Researcher: The binder covers a mostly helical surface of the HTH-type transcriptional regulator CueR, where tyrosine and isoleucine side chains lie among charged groups.

The target sequence is MNIGDVAARSGLPAKTIRYYEDIGLICPNRSANGYRCFEERDLHKLAFLGRARALGFSIEDCRLLLGLYEDDSRASADVKQLAQAHLSKIEEKINDLEAMRATLSELITCCSGDNRPDCPILKDLSGECEDAG

The starting 79-residue minibinder is GSEEEEKLREFEILLRKFENTDDDDELEDYAMKILMIIKDLDDRELFERLERVVKRKLERGKNRKILERILEDIRRIRQ

Folding the sequences together gives this model.
């Protein structure tokens, strides 16, 4: 498979696949003409990377996950620990987003939505509502 | 602007964001985007600029693991 074929089948942009090769996440063979030659195992790694990245795993986490994926004898406790740490990061981001939603929801509730010049949304963004007591 | 000018503007924005964050995931994402741009432009000076910022951040003692990985990635891509 050439890079165009593997990009289409993995759902990853060709530029992303080149970057993954550049940083050593994948190591496709080269043909006699110097073109990248992707095997079925390369496609499986790229599909795996795409799914892991979609779940928000960092590239460094992906290196660890690929190592465990390729070595079926690796302890599942290592995978669980990595996933638990990632879940904690996700939960922290959820909490941050919920705080943002609550703040904005309150500001919208306080906004009359008419032509009055005293917009609480703009006041909060400008810092005029520092005494939110 | 030309396509090259737009990429250079994006590089400058991303480099500033990279300088101003101590979050490992943001550092990784910004570095990835920056390196893709530098490779497209094929500009050795831009590699040196990113490398200097990475080394400066390493001196602060934060994010050592990801910054060392980024430095290694710069060296791999430059070759």
């Amino acid at each position: 498979m050439n890079i165009g074929d593997v990009a289409a089948r993995s759902g990853l942009p060709a530029k992303t696949i080149r970057y993954y090769e550049d940083i050593g996440l994948i190591c496709p063979n080269r043909s006699a003409n110097g073109y990248r030659c992707f095997e079925e195992r390369d496609l499986h790694k790229l599909a795996f990377l795409g799914r892991a990245r979609a779940l928000g795993f960092s590239i460094e986490d992906c290196r660890l996950l690929l190592g465990l994926y390729e070595d079926d004898s690796r302890a599942s406790a290592d995978v669980k620990q990595l996933a638990q740490a990632h879940l904690s990061k996700i939960e922290e981001k959820i909490n941050d987003l919920e705080a943002m939603r609550a703040t904005l929801s309150e500001l919208i509730t306080c906004c009359s939505g008419d032509n009055r010049p005293d917009c609480p949304i703009l006041k909060d963004l400008s810092g005029e509502c520092e005494d939110a007591g | 602007g030309s396509e090259e000018e737009e990429k250079l503007r994006e590089f400058e924005i991303l480099l500033r964001k990279f300088e101003n964050t101590d979050d490992d995931d943001e550092l990784e994402d910004y570095a990835m985007k920056i390196l893709m741009i530098i490779k497209d432009l094929d500009d050795r000076e831009l590699f040196e600029r990113l490398e200097r910022v990475v080394k400066r951040k390493l001196e602060r003692g934060k994010n050592r693991k990801i910054l060392e990985r980024i430095l290694e990635d710069i060296r791999r891509i430059r070759q």

Modeller: The binder meets that surface with helices 2 and 4. Every structure here is a computed model, and every binding outcome is predicted from such models rather than measured. Each mutant of the binder is built on the best design so far, the reference, and compared with it.

Researcher: In helix 2, Met32 touches target Tyr19, and Met36 touches target Lys15, Thr16 and Tyr19. Asp73 in helix 4 meets target Ile23 and pairs with Arg63. Gain, loss or no change from Met32Ile + Met36Ser + Asp73Leu?

Modeller: A large predicted loss, with no reliable placement on the target. Reduced packing and a missing salt bridge could both contribute.

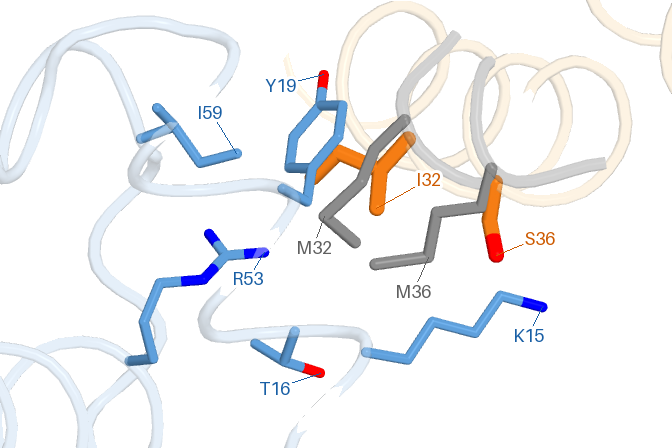
Met32Ile + Met36Ser overlaid on the reference pose near target Lys15, Thr16 and Tyr19, with old side chains gray, new ones orange and target residues blue. Throughout, dashed lines are the polar contacts of just the one model drawn; a bond that most other predictions lack is treated as absent in the text.

Researcher: Asp25 in helix 2 only grazes target Ser58 and Lys89, while Met32 rests on target Tyr19. How does Asp25Trp + Met32Val change affinity?

Modeller: It probably lowers it, by the prediction. The binding geometry is uncertain; tryptophan may be too bulky, or valine too short.

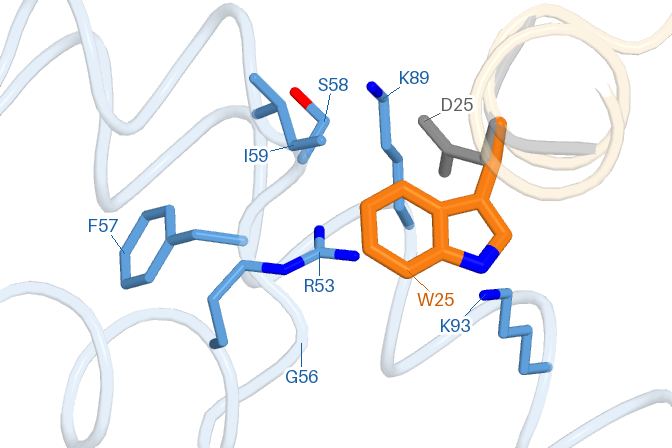
Asp25Trp overlaid on the reference pose near target Ser58 and Lys89.

Researcher: In helix 2, Glu28 forms a salt bridge with target Arg53, touches Ser58 and Ile59, and hydrogen-bonds to the target backbone at Ile59 and Glu60. Binder Lys39 pairs with target Asp22. Is Glu28Phe + Lys39Tyr neutral for binding?

Modeller: No, it is predicted to be very detrimental, and no convincing complex emerges. Neither aromatic residue can keep a salt bridge, which may be why.

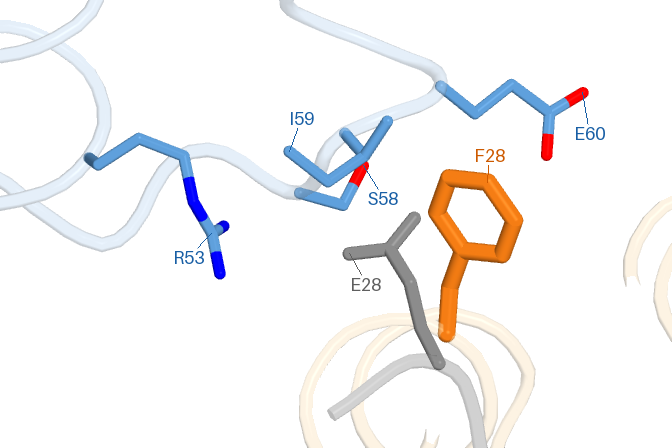
Glu28Phe beside target Arg53, Ser58, Ile59 and Glu60.

Researcher: Is the interaction likely to be reinforced by Glu28Leu alone, at that same site by target Arg53?

Modeller: No, it is expected to be badly undermined, with no dependable pose. Leucine offers similar bulk but cannot accept hydrogen bonds through its side chain, suggesting that the carboxylate matters.

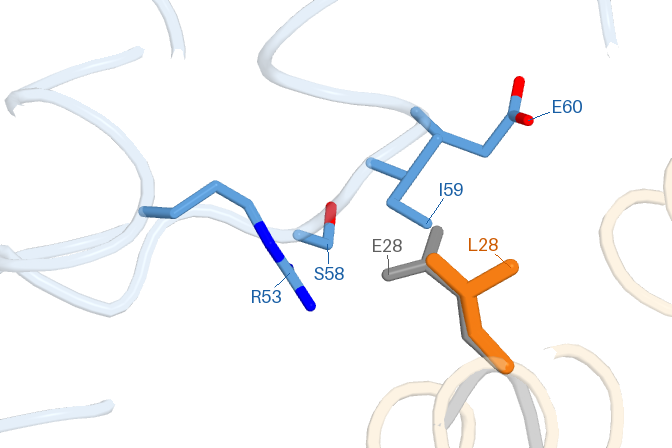
Glu28Leu overlaid on the reference pose near target Arg53 and Ile59.

Researcher: In helix 2, Asp29 pairs with target Arg53 and Lys39 with target Asp22. Arg76 in helix 4 touches target Ile23 and bonds to the Asp22 backbone. Tell me plainly whether Asp29Gln + Lys39His + Arg76Leu helps or harms binding.

Modeller: It greatly harms predicted binding and leaves the binder's placement unresolved. Several polar links are probably disrupted together, so no single replacement takes the blame.

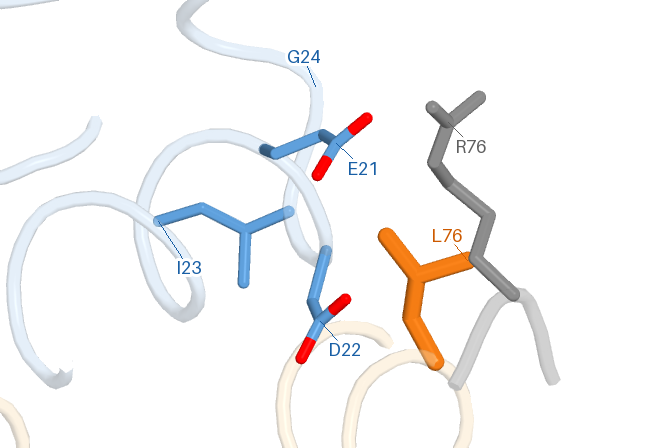
Arg76Leu beside target Asp22 and Ile23.

Researcher: Leu35 in helix 2 lies against target Tyr19. Gain, loss or no change from Leu35Thr?

Modeller: A predicted gain, and this mutant becomes the reference. Thr35 still meets Tyr19, while binder Ile77 loses contact with that ring. A smaller side chain may fit more comfortably, but the contacts do not clearly explain the gain.

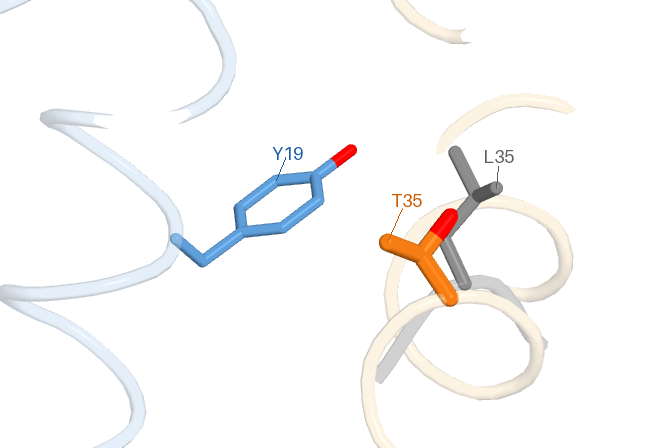
Leu35Thr beside target Tyr19.

Researcher: Glu28 still holds target Arg53 and the nearby backbone, and Asp73 pairs with target Arg63. How does Glu28Asp + Asp73Asn change affinity?

Modeller: Predicted affinity falls sharply, and the pose is unreliable. Either the shorter reach at 28 or the lost charge at 73 could be responsible.

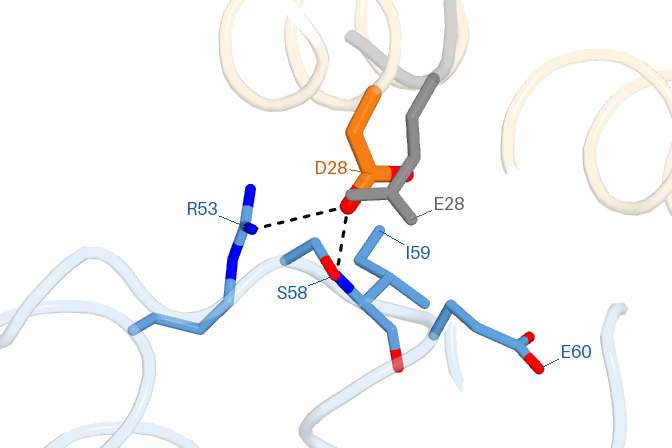
Glu28Asp beside target Arg53, Ser58, Ile59 and Glu60.

Researcher: Is Glu28Asp by itself, shortening the partner of target Arg53, a neutral change?

Modeller: No, it is computed to be strongly detrimental, again without a settled pose. The charge is retained, so this reference seems to need glutamate's reach.

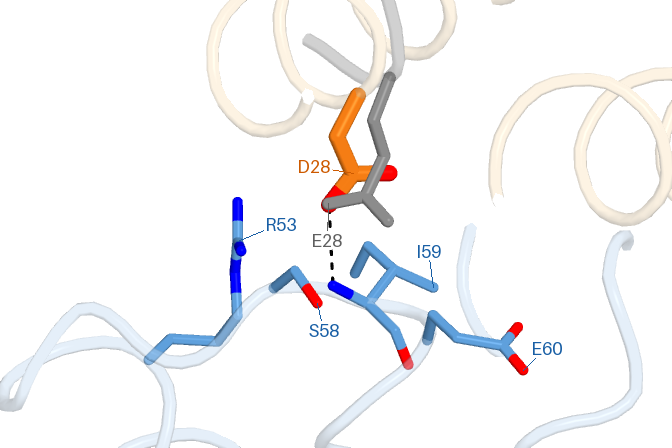
Glu28Asp with target Arg53 and Ile59.

Researcher: Is the interaction likely to be reinforced by Glu28Trp + Arg76Leu, replacing that same glutamate and the arginine resting on target Ile23?

Modeller: No, the prediction has it severely undermined, with no trustworthy contacts to inspect. Losing the carboxylate may be enough, though the effect of Arg76Leu cannot be separated.

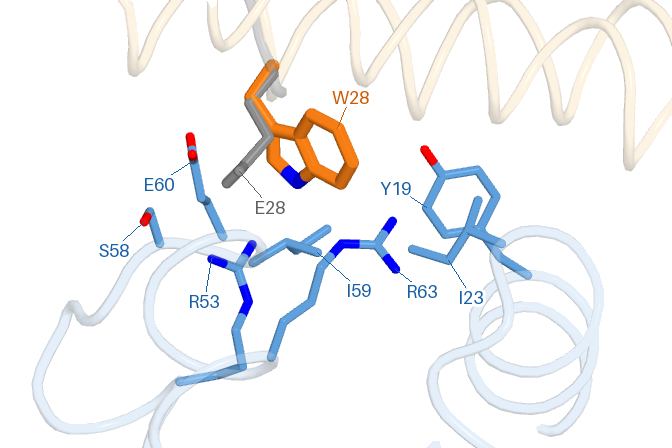
Glu28Trp overlaid on the reference pose near target Arg53, Ile59 and Glu60.

Researcher: Met36 touches target Lys15 and Tyr19. In helix 4, Arg69 lies against the like-charged target Arg63, while Asp73 pairs with that arginine and touches target Ile23. Does Met36Ile + Arg69His + Asp73Asn help or harm?

Modeller: It helps predicted binding, and all three replacements enter the reference. Ile36 touches target Lys15, His69 meets target Glu60, and Asn73 keeps target Ile23 while hydrogen-bonding to Glu60 and Arg63. Elsewhere, binder Ile77 reaches target Ile23, Arg76 comes near target Arg63, and Glu28 loses its backbone bond to target Glu60. Less repulsion at 69 and the new hydrogen bonds may explain the gain, but the credit belongs to the set.

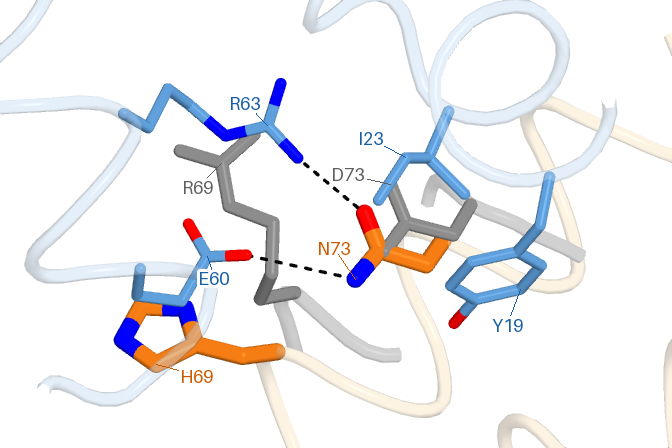
Arg69His + Asp73Asn beside target Ile23, Glu60 and Arg63.

Researcher: Glu28 now contacts target Arg53, Ser58 and Ile59, and Leu71 in helix 4 has no lasting target contact. Gain, loss or no change from Glu28Asp + Leu71Met?

Modeller: A computed gain, so both are carried forward. Asp28 keeps the Arg53 salt bridge, the Ser58 contact and the Ile59 backbone bond, while Met71 finds no steady partner on the target. Binder Asp25 now pairs with target Lys89, Met32 reaches target Thr16, and Ile36 reaches target Tyr19, though Lys39 packs less against target Asp22. Since Glu28Asp alone fares badly in the earlier reference, the intervening replacements or Met71 may let the binder sit in a way that suits the shorter acid.

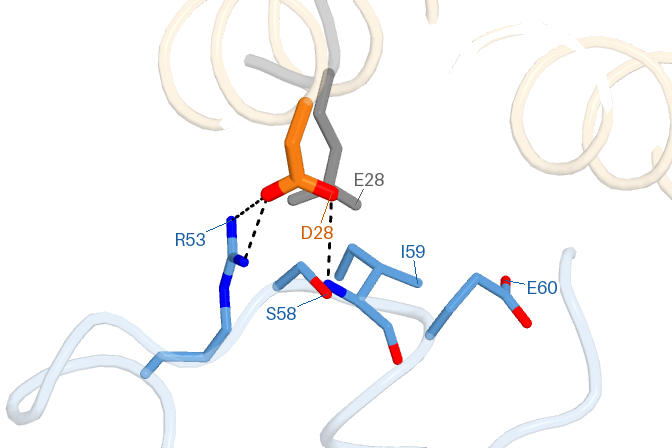
Glu28Asp among target Arg53, Ser58 and Ile59.

Researcher: Ile77 in helix 4 touches target Tyr19, Asp22 and Ile23. How does Ile77Val change affinity?

Modeller: It probably raises it, according to the model, and Val77 joins the reference. Of those contacts, valine keeps only Tyr19. Trimming the side chain might ease crowding, but the contacts alone do not account for the result.

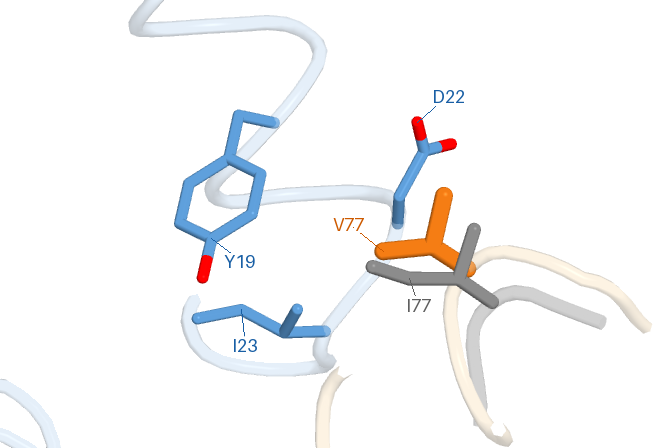
Ile77Val beside target Tyr19, Asp22 and Ile23.

Researcher: Asp28 pairs with target Arg53, Lys39 with target Asp22, and Asn73 bonds to target Glu60 and Arg63. Is Asp28His + Lys39Arg + Asn73Asp neutral?

Modeller: No, it is predicted to be highly detrimental, and the complex is poorly defined. Removing the acid at 28 and placing one near target Glu60 are both plausible causes.

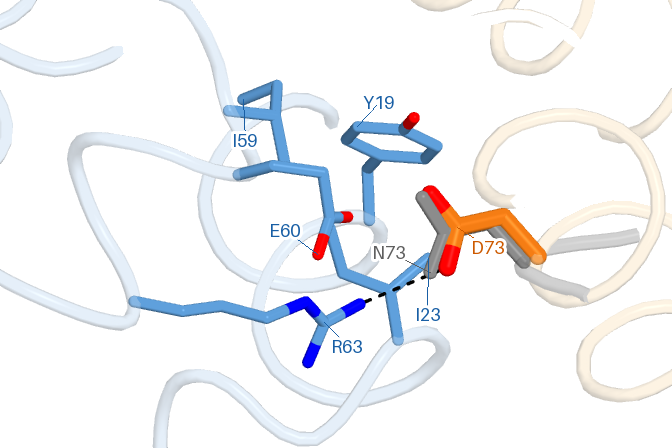
Asn73Asp beside target Ile23, Glu60 and Arg63.

Researcher: Asp29 now only brushes target Arg53, His69 rests on target Glu60, and Arg76 on target Ile23. Is the interaction likely to be reinforced by Asp29Asn + His69Glu + Arg76His?

Modeller: No, it is expected to be much weaker, with no clear binding arrangement. Glu69 might repel target Glu60, although the other replacements may also cost something.

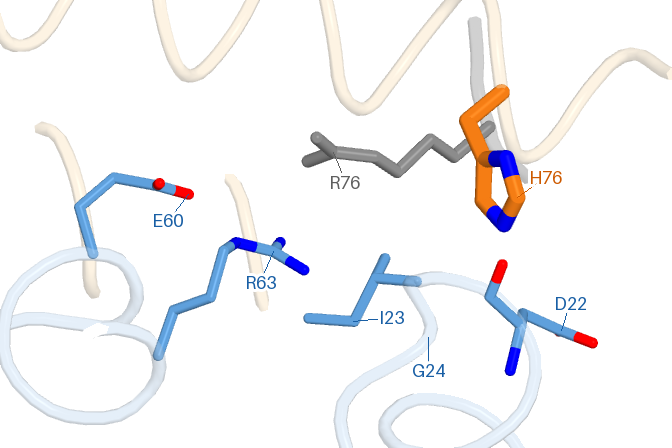
Arg76His overlaid on the reference pose near target Ile23 and Arg63.

Researcher: Tell me plainly whether Asp29Asn alone, at that glancing contact with target Arg53, helps or harms.

Modeller: It harms modelled binding, though less than the triple mutant. Asn29 does hydrogen-bond to Arg53, so the negative charge may be worth more than that bond, since electrostatic attraction works without close contact.

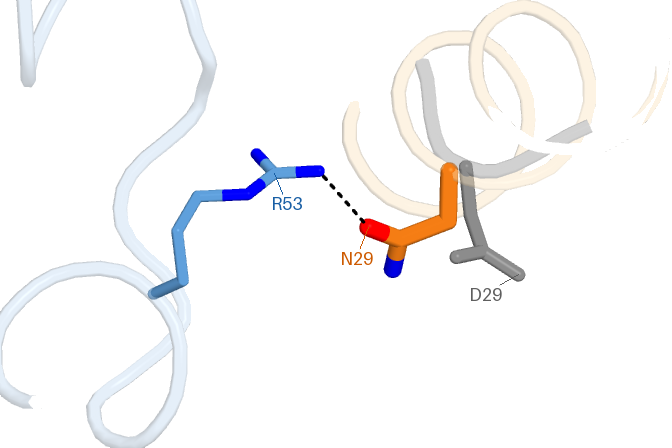
Asp29Asn beside target Arg53.

Researcher: In helix 2, Thr35 touches target Tyr19 and Asp40 forms a salt bridge with target Lys15. Gain, loss or no change from Thr35Gly + Asp40Glu?

Modeller: A large predicted loss, without a credible pose. Glycine removes side-chain packing and tends to destabilize helices, and the longer acid may pair poorly. Either could contribute.

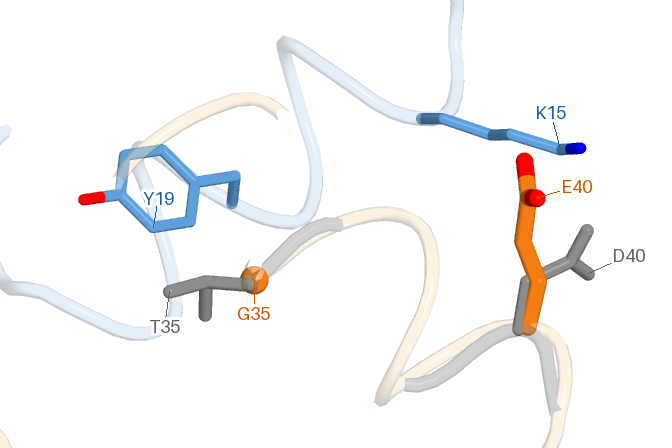
Thr35Gly + Asp40Glu overlaid on the reference pose near target Lys15 and Tyr19.

Researcher: Met32 lies across target Thr16, Tyr19 and Tyr20, Asp40 pairs with target Lys15, and Arg76 touches target Ile23. How does Met32Val + Asp40Tyr + Arg76Asp change affinity?

Modeller: Computed affinity drops steeply, and the new contacts are uncertain. Possible causes are valine's short reach, the lost salt bridge and a new acid near target Asp22.

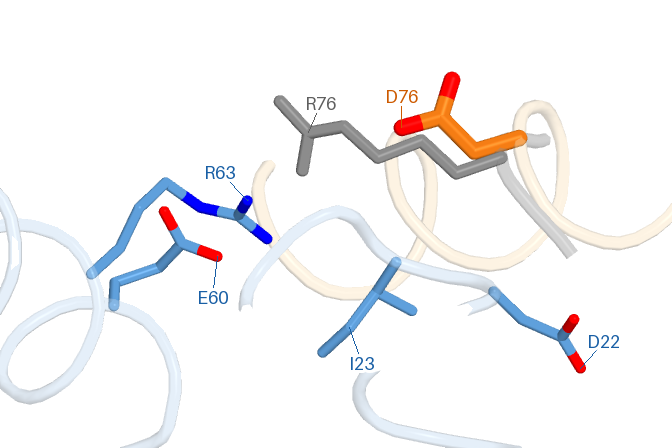
Arg76Asp overlaid on the reference pose near target Asp22, Ile23 and Arg63.

Researcher: Asp28 engages target Arg53, Ser58 and the Ile59 backbone, and Thr35 sits against target Tyr19. Is Asp28Leu + Thr35Ser neutral for binding?

Modeller: No, the prediction is far worse, with no secure placement. As with Glu28Leu, the missing carboxylate is a likely cause, though serine may also pack less well.

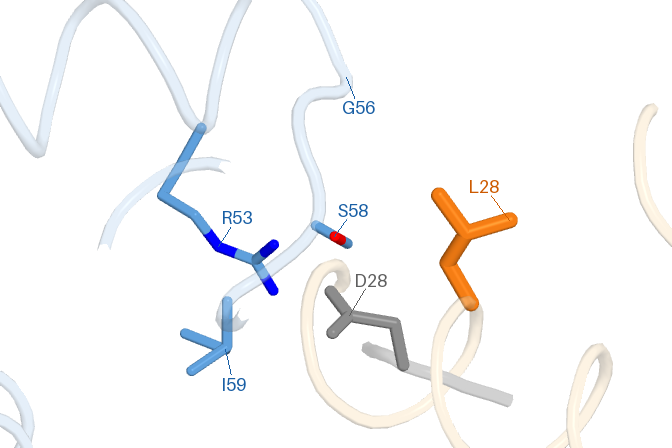
Asp28Leu beside target Arg53, Ser58 and Ile59.

Researcher: Which design comes out best overall?

Modeller: The one carrying Glu28Asp + Leu35Thr + Met36Ile + Arg69His + Leu71Met + Asp73Asn + Ile77Val. It is predicted to bind far better than the start, and its interface is modelled with confidence.

Its sequence is GSEEEEKLREFEILLRKFENTDDDDELDDYAMKITIIIKDLDDRELFERLERVVKRKLERGKNRKILEHIMENIRRVRQ

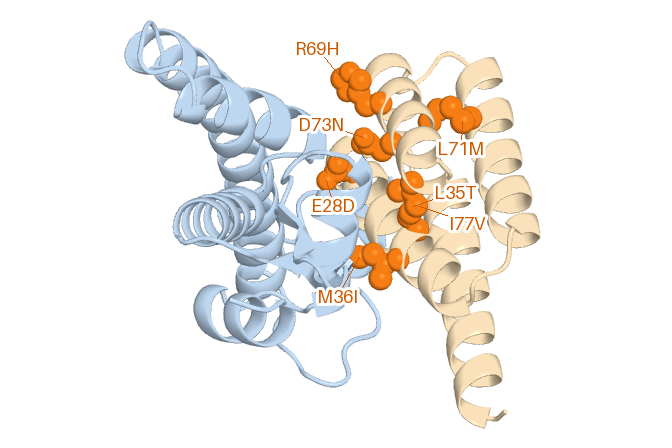
The whole final complex, with the target pale blue, the binder pale orange and side chains that differ from the start as orange spheres.

Researcher: What does this target want from a binder?

Modeller: The predictions favor an acid at binder position 28, facing target Arg53 and the Ile59 backbone, with the best length depending on the rest of the design. Around target Tyr19 they favor packing from Met32, Thr35, Ile36 and Val77, with modestly sized side chains at 35 and 77. Charged binder residues border this patch: Lys39 pairs with target Asp22, Asp40 with target Lys15, and Asp25, in the final model, with target Lys93. On helix 4, polar His69 and Asn73 appear to suit the neighboring opposite charges of target Glu60 and Arg63, while Asn73 and Arg76 cover target Ile23.

The predictions argue most directly against a hydrophobic residue at 28 and against neutralizing Asp29. Replacing Met32, Lys39, Asp40 or Arg76, or shrinking Thr35 further, also looks unfavorable, but that evidence comes only from mutants with several replacements.